Substitutions in a minibinder against a Trametes EF-hand protein

The target is an EF-hand domain-containing protein from the fungus Trametes, or possibly one domain of it. The site lies mainly on a helical surface, with neighboring strand and loop residues, and mixes charged and nonpolar side chains.

Target sequence: MSFYLKHRNFKVMASIFKISTGDRHSIRWEDFVHTMSALGFRYSTNKGSQRTFKPRRSELKPNFRCHEERQLDAYRQDVIAPKLTAHFGWTASSFKLKQ

Starting minibinder, 89 residues: MKKLLKFLKSKEFAKEFKKIVWKLLEQAAKEAGNDPEAALKAMAELLIKVVKSFPIEVRAKQVDLLDDVYMAFYKKFMKKQKKKKKKKQ

Folding the sequences together gives this model.
Amino acid sequence: MSFYLKHRNFKVMASIFKISTGDRHSIRWEDFVHTMSALGFRYSTNKGSQRTFKPRRSELKPNFRCHEERQLDAYRQDVIAPKLTAHFGWTASSFKLKQ
Amino acid sequence: MKKLLKFLKSKEFAKEFKKIVWKLLEQAAKEAGNDPEAALKAMAELLIKVVKSFPIEVRAKQVDLLDDVYMAFYKKFMKKQKKKKKKKQ
């Protein structure tokens, strides 16, 4: 299953999954949240820095928990990518730029 | 397979696994020496390897557990680096 994303959101996922050489960049937390919303997730807060992304179609998918940081650097993204893959089966090939 | 998966989901396993991961993160950071960027890279590479070692059936739960331990260690590590910068100024 592929997601077709507008440029803004595609850049976020392209960085996380290293879709192309040079796609990796620091990601603002707000842009990550915006992208997850475009992918069908509601955003809520938990204790401390813990944040929860809940699928709007609640019957099908588990929640995704992630610690909020002002910026997600390259090493944080290297941990987030396998986390997203483990929960949702997403890979670099799951995301395409909406033409 | 049922018995192994049940054990991997247990609180007993989670408690001991967190201790082991914490020690491995300490070792990775020490081997990187005084280079904070190298330490962060080594710690991330360790987590990726550990995630891949789990059966798919429990991988999502285990990656959440690992990330929680990683974030706790990361916060402690970064606080220590900020303290070192202040002493040098």
């Amino acid at each position: 299953m592929s997601f077709y994303l507008k440029h803004r959101n595609f850049k976020v996922m392209a960085s996380i999954f290293k879709i192309s050489t040079g796609d990796r960049h620091s990601i603002r937390w707000e842009d990550f949240v915006h992208t997850m919303s475009a992918l069908g997730f509601r955003y809520s807060t938990n204790k401390g820095s813990q944040r929860t992304f809940k699928p709007r179609r609640s019957e099908l998918k588990p929640n995704f928990r992630c610690h909020e940081e002002r910026q997600l650097d390259a090493y944080r993204q290297d941990v987030i990518a396998p986390k997203l893959t483990a929960h949702f089966g997403w890979t670099a090939s799951s995301f395409k730029l909406k033409q | 397979m049922k018995k192994l998966l049940k054990f991997l989901k247990s609180k007993e396993f989670a408690k001991e696994f967190k201790k082991i991961v914490w020690k491995l993160l300490e070792q990775a950071a020490k081997e990187a020496g005084n280079d904070p960027e190298a330490a962060l890279k080594a710690m991330a590479e360790l987590l990726i390897k550990v995630v891949k070692s789990f059966p798919i059936e429990v991988r999502a739960k285990q990656v959440d557990l690992l990330d929680d331990v990683y974030m706790a260690f990361y916060k402690k590590f970064m606080k220590k680096q900020k303290k070192k910068k202040k002493k040098k100024q």

All structures and outcomes here come from comparing computed predictions, not from measurement.

At the start, binder helix 3 lies against the target's Tyr75, Asp78 and Val79, while helix 4 meets a surface that includes His67, Glu69, Arg76, Lys83 and His87. Each variant is made from the current lead, the best design so far, and its substitutions are kept only if it does better.

The first variant changes binder Val63 to Ala and Asp68 to Glu, and the result for predicted binding is rough parity with the starting design. Ala63 still rests against target Lys83, whereas Glu68 keeps neither the aspartate's salt bridge to target Arg65 nor its hydrogen bond to His67. Those links appear dispensable, unless the alanine offsets their loss.

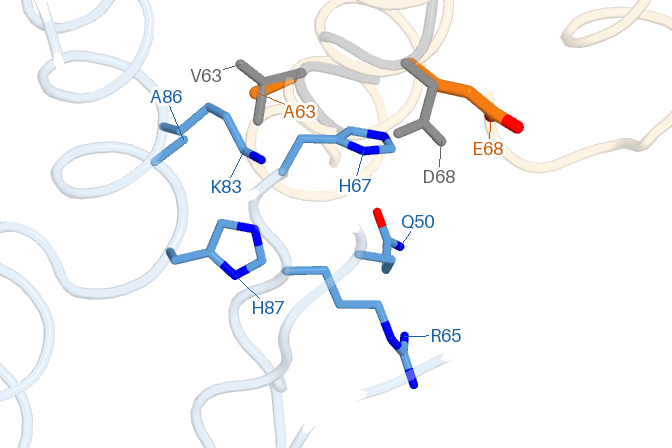
Val63 to Ala and Asp68 to Glu, with old side chains gray, new ones orange, and target residues, including Arg65, His67 and Lys83, blue. Throughout, dashed lines are the polar contacts of just the one model drawn; the description keeps to bonds found in a majority of the models.

With Asp68 to Tyr and Met71 to Asn, predicted binding deteriorates sharply. In the lead, Met71 lies across the target's His67, Glu69 and Arg76. The variant cannot be placed reliably, so the cause is an inference: asparagine may be too short and polar to cover this patch, or tyrosine too bulky beside it.

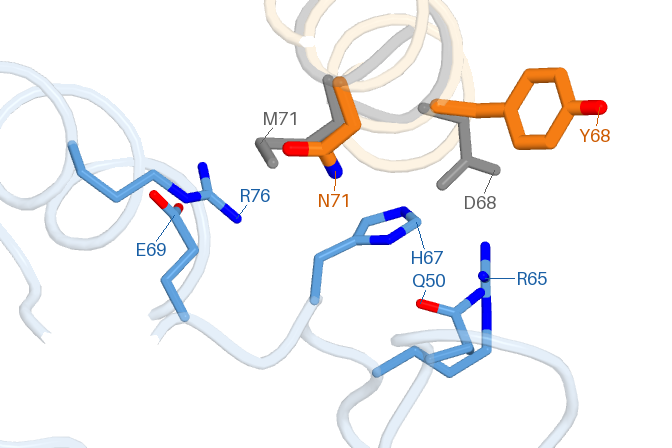
Asp68 to Tyr and Met71 to Asn, laid onto the lead's pose near target Arg65, His67, Glu69 and Arg76.

In the variant with Met71 to Glu and Tyr74 to Trp, the modelled association is weaker than in the current lead, and its geometry is uncertain. Glutamate would bring negative charge near target Glu69, while tryptophan adds bulk where tyrosine only grazes that residue.

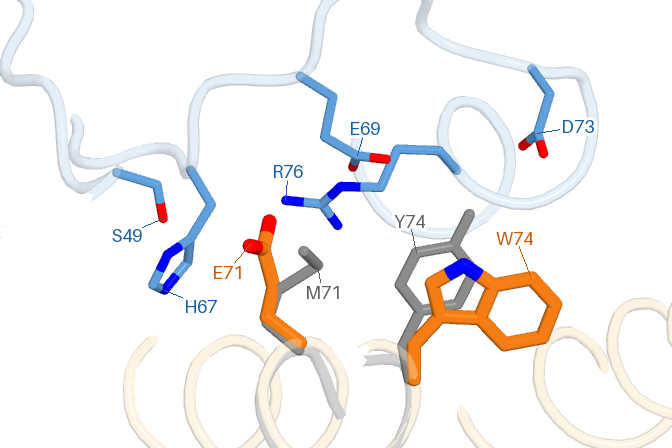
Met71 to Glu and Tyr74 to Trp, overlaid on the lead near target His67, Glu69 and Asp73.

Judged against the current lead, Lys41 to Phe with Ala44 to Arg confers greatly diminished predicted binding. Lys41 normally leans on target Tyr75, and Ala44 just reaches Tyr75 and Val79. No dependable complex emerges, but a long, charged arginine plausibly crowds this nonpolar patch, and phenylalanine may also fit poorly.

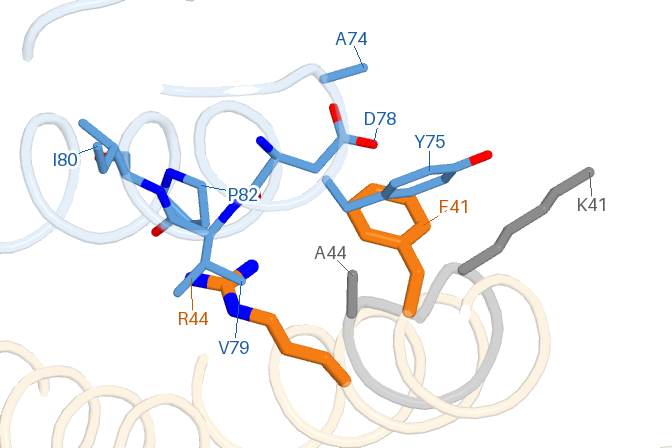
Lys41 to Phe and Ala44 to Arg, overlaid on the lead near target Tyr75 and Val79.

For Val63 to Gln with Lys75 to Asn, the computed result is a large loss of binding, with no settled arrangement. Glutamine puts a polar group where valine touches target Lys83, and asparagine may be too short to keep the hydrogen bond from binder Lys75 to target Ser49. Either could be responsible.

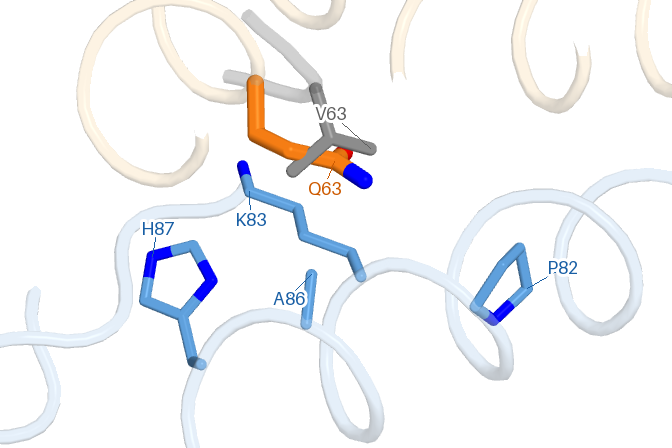
Val63 to Gln near target Pro82, Lys83, Ala86 and His87.

With Ala44 to Val and Asp64 to Glu, binding is expected to deteriorate. Asp64 forms a salt bridge with target Lys83 and a hydrogen bond with His87. The variant's placement is unclear, but glutamate's extra length could spoil that geometry despite its matching charge, or valine could crowd target Tyr75 and Val79.

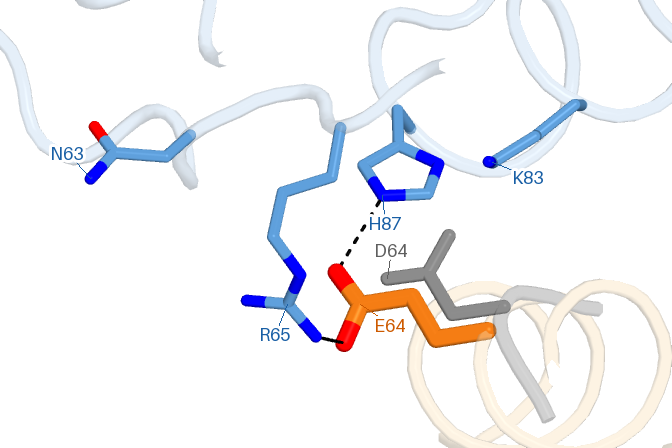
Asp64 to Glu near target Lys83 and His87.

In the variant with Ile56 to Lys and Tyr74 to Arg, predicted binding is stronger, and this becomes the current lead. Where tyrosine only brushed target Glu69, arginine forms salt bridges with both Glu69 and Asp73, and binder Asp68 gains a hydrogen bond to target Gln50. Loop position 56 makes no lasting contact before or after, so matching a positive side chain to the acidic pair is the likelier explanation, although it is not tested alone.

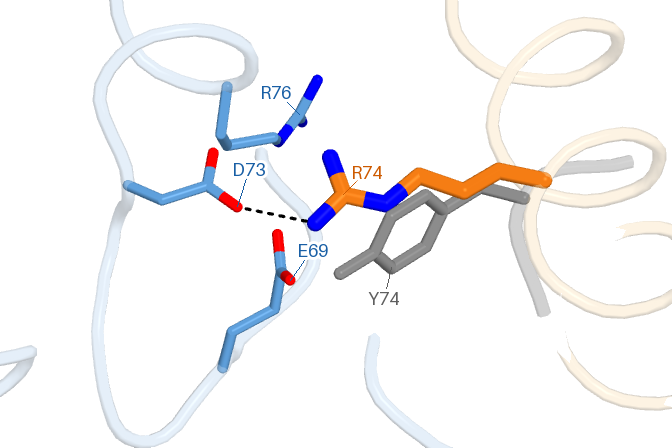
Tyr74 to Arg near target Glu69, Asp73 and Arg76.

Against this new lead, Glu37 to Asp with Asp67 to Gly confers much poorer predicted binding and no reliable placement. Glycine removes the carboxylate that pairs with target Arg76 and Lys83, and it tends to destabilize helices. Shortening Glu37 may also loosen its contact with target Tyr75.

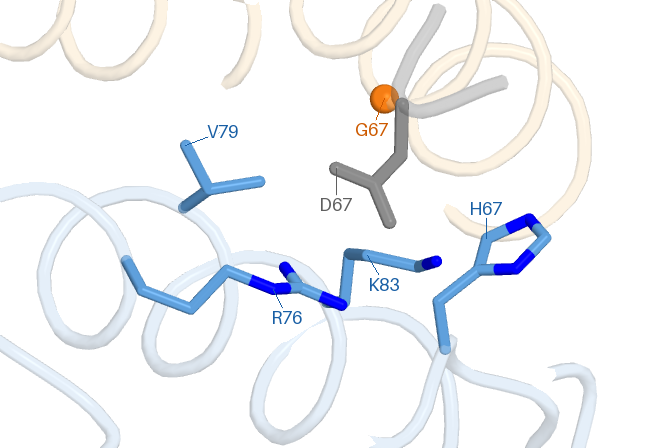
Asp67 to Gly near target Arg76, Val79 and Lys83.

For Met71 to His with Arg74 to Asn, the result is a loss in modelled binding. His71 touches target His67 but no longer Glu69 or Arg76. The short, neutral Asn74 gives up the salt bridges to target Glu69 and Asp73, a plausible source of the loss, and binder Asp68 loses its bond to target Gln50.

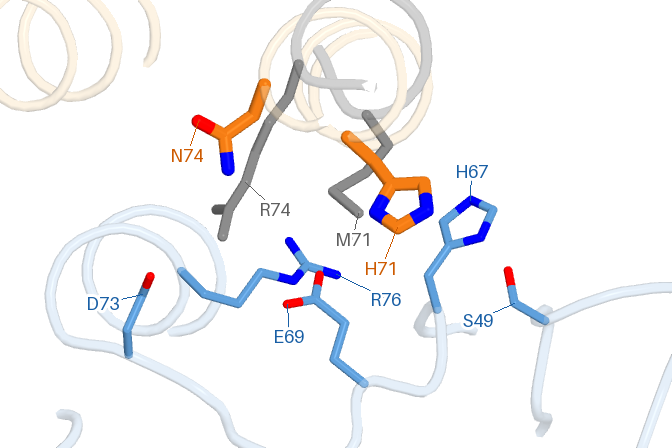
Met71 to His and Arg74 to Asn near target His67, Glu69, Asp73 and Arg76.

With Ala60 to His and Asp64 to Lys, predicted binding falls steeply, leaving the bound structure in doubt. Lysine would face target Lys83 with a like charge in place of a salt bridge. Histidine may also be too large where Ala60 sits against target Ala86 and His87.

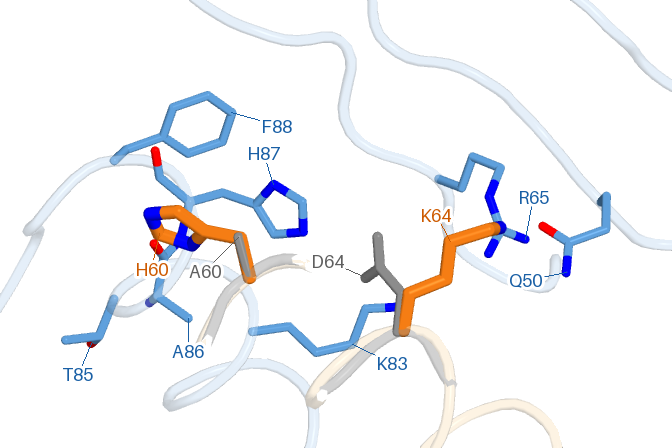
Ala60 to His and Asp64 to Lys, overlaid on the lead near target Lys83, Ala86 and His87.

In the variant with Leu47 to Lys and Arg74 to His, the computed association is far weaker and has no well-defined geometry. Lysine brings charge to leucine's hydrophobic contact with target Val79. Histidine, shorter than arginine and mostly neutral, is probably a poor partner for target Glu69 and Asp73.

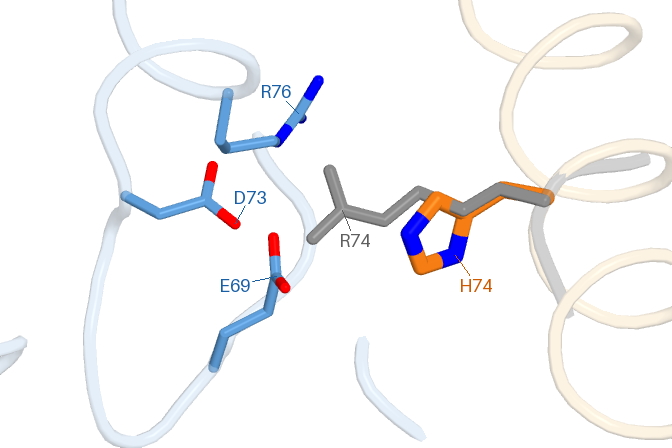
Arg74 to His, overlaid on the lead near target Glu69, Asp73 and Arg76.

Compared with the current lead, Ala60 to Leu with Arg74 to Asp confers severely diminished predicted binding. The complex is too uncertain to read directly, but aspartate should repel the acidic pair that arginine attracts, and leucine may crowd target Ala86 and His87.

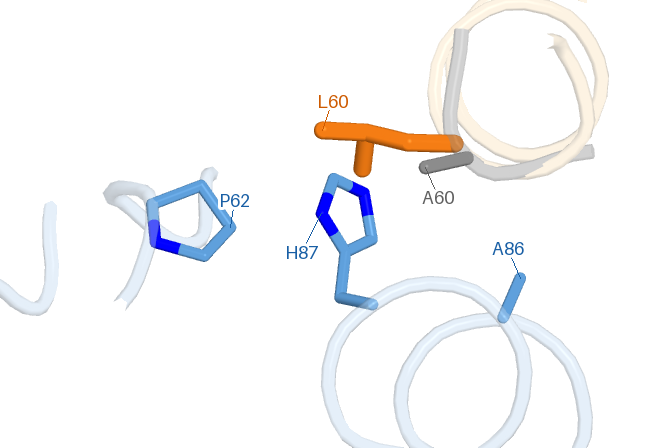
Ala60 to Leu, overlaid on the lead near target Pro62, Ala86 and His87.

For Arg59 to Met with Ala60 to Leu, the predicted result is a loss of binding. Met59 settles against target Ala86, which arginine scarcely reached, and Leu60 keeps target His87 while trading Ala86 for Pro62. Elsewhere, binder Arg74 comes close to the like-charged target Arg76, and binder Asp68 loses its bond to target Gln50. New packing at this end of helix 4 may thus disturb contacts farther along.

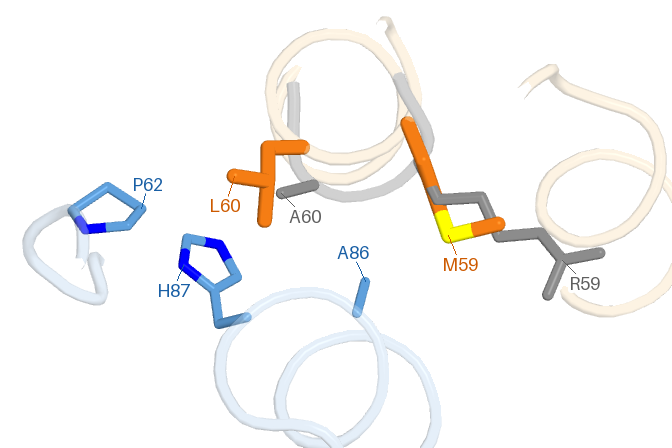
Arg59 to Met and Ala60 to Leu near target Pro62, Ala86 and His87.

With Leu47 to Val and Ile48 to Val, predicted binding improves, and both substitutions enter the lead. Val47 retains the contact with target Val79, while Val48 only skims Asp78, where isoleucine rested, and Pro82. Binder Arg59 now lies against target Ala86. Smaller side chains may let the helices seat better, though the contacts do not clearly explain the gain.

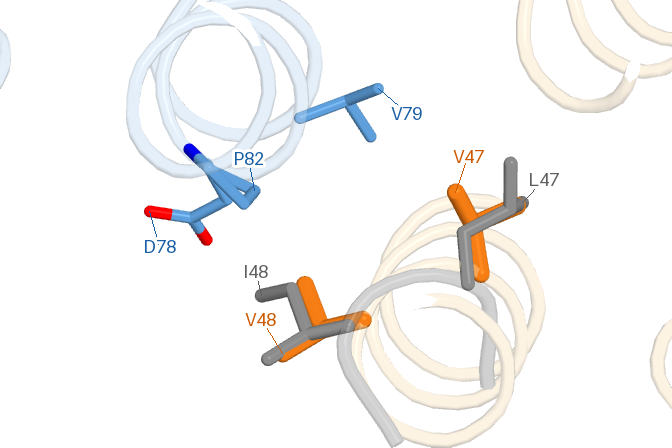
Leu47 to Val and Ile48 to Val near target Asp78, Val79 and Pro82.

In the variant with Val48 to Ile and Arg74 to Glu, modelled binding is far weaker, with no trustworthy placement. Isoleucine merely restores a residue that earlier leads carried, so suspicion falls on glutamate, which sets a negative charge where arginine paired with target Glu69 and Asp73.

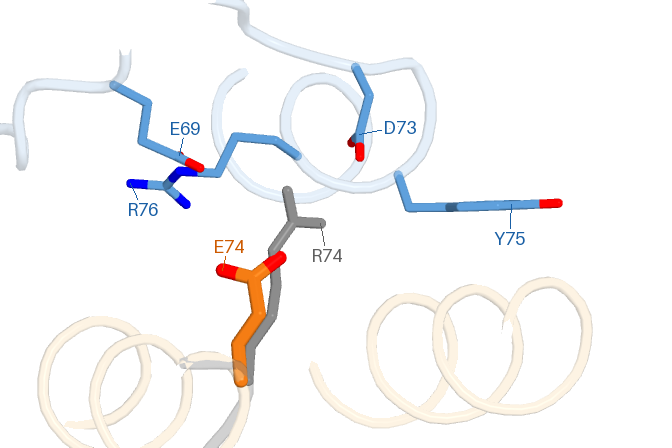
Arg74 to Glu, overlaid on the lead near target Glu69, Asp73 and Arg76.

Judged against the current lead, Lys41 to Arg with Met71 to His confers essentially no change in predicted binding, and neither is kept. Arg41 leans on target Tyr75 as lysine does, and His71 again retains only target His67. This suggests that the earlier loss with His71 owed more to replacing Arg74.

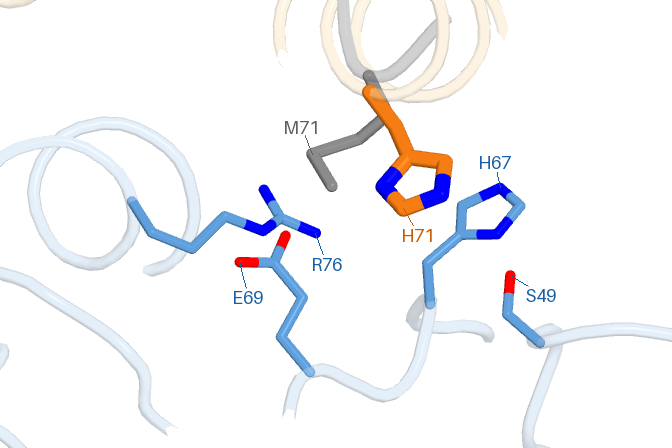
Met71 to His near target His67, Glu69 and Arg76.

For Phe17 to Leu with Glu57 to Gln, the result is a gain in predicted binding, and both are kept. Neither position, in helix 2 and a loop respectively, contacts the target steadily before or after. Binder Ala60 gains contact with target Ala86, and binder Asp67 with target Val79, so the effect may be indirect, but its cause is unclear.

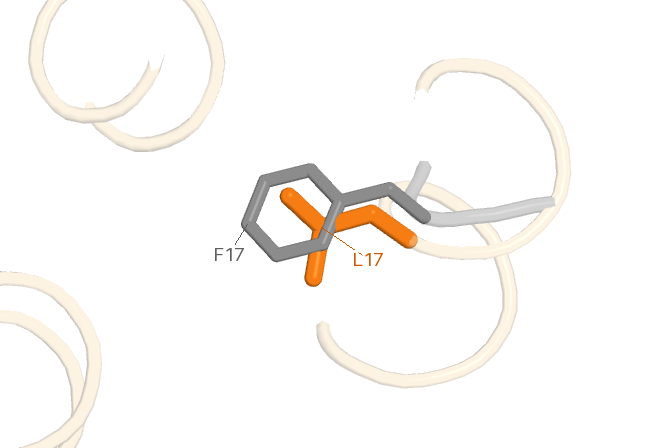
Phe17 to Leu, with no target residue near enough to be drawn.

This variant is the best overall, with a confidently modelled interface and far better predicted binding than the start. It carries Phe17 to Leu, Leu47 to Val, Ile48 to Val, Ile56 to Lys, Glu57 to Gln and Tyr74 to Arg.

Final sequence: MKKLLKFLKSKEFAKELKKIVWKLLEQAAKEAGNDPEAALKAMAELVVKVVKSFPKQVRAKQVDLLDDVYMAFRKKFMKKQKKKKKKKQ

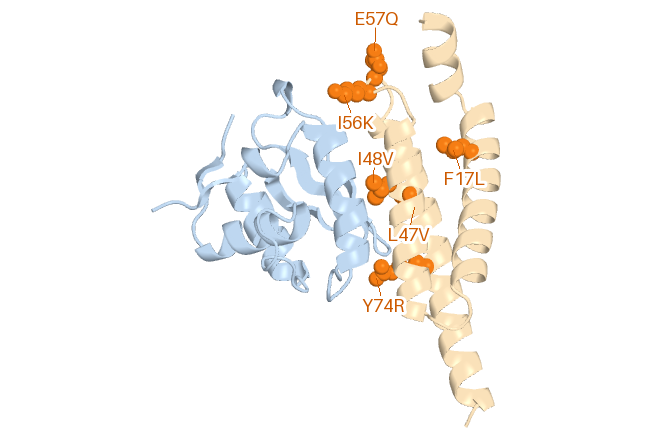
The final complex, with the target pale blue, the binder pale orange, and side chains that differ from the start as orange spheres.

The predictions favor a binder whose helix 4 matches the target's charges: arginine at 74 for target Glu69 and Asp73, aspartate at 67 for Arg76 and Lys83, and aspartate at 64 for Lys83 and His87. Around these, they favor alanine at binder position 60, a small nonpolar residue at 63, and methionine at 71, where histidine also seems tolerated. Binder Asp68 adds hydrogen bonds to target Gln50 and His67. On helix 3, Glu37, Leu40, Lys41 and a small Ala44 gather around target Tyr75, and valines at 47 and 48 suit the surface around target Val79.

Because the substitutions come in pairs, individual blame remains tentative. The predictions nevertheless disfavor variants with an acidic or short neutral residue at binder position 74, a longer or positive one at 64, glycine at 67, charge at 47, glutamate or asparagine at 71, or added bulk at 44 and 60.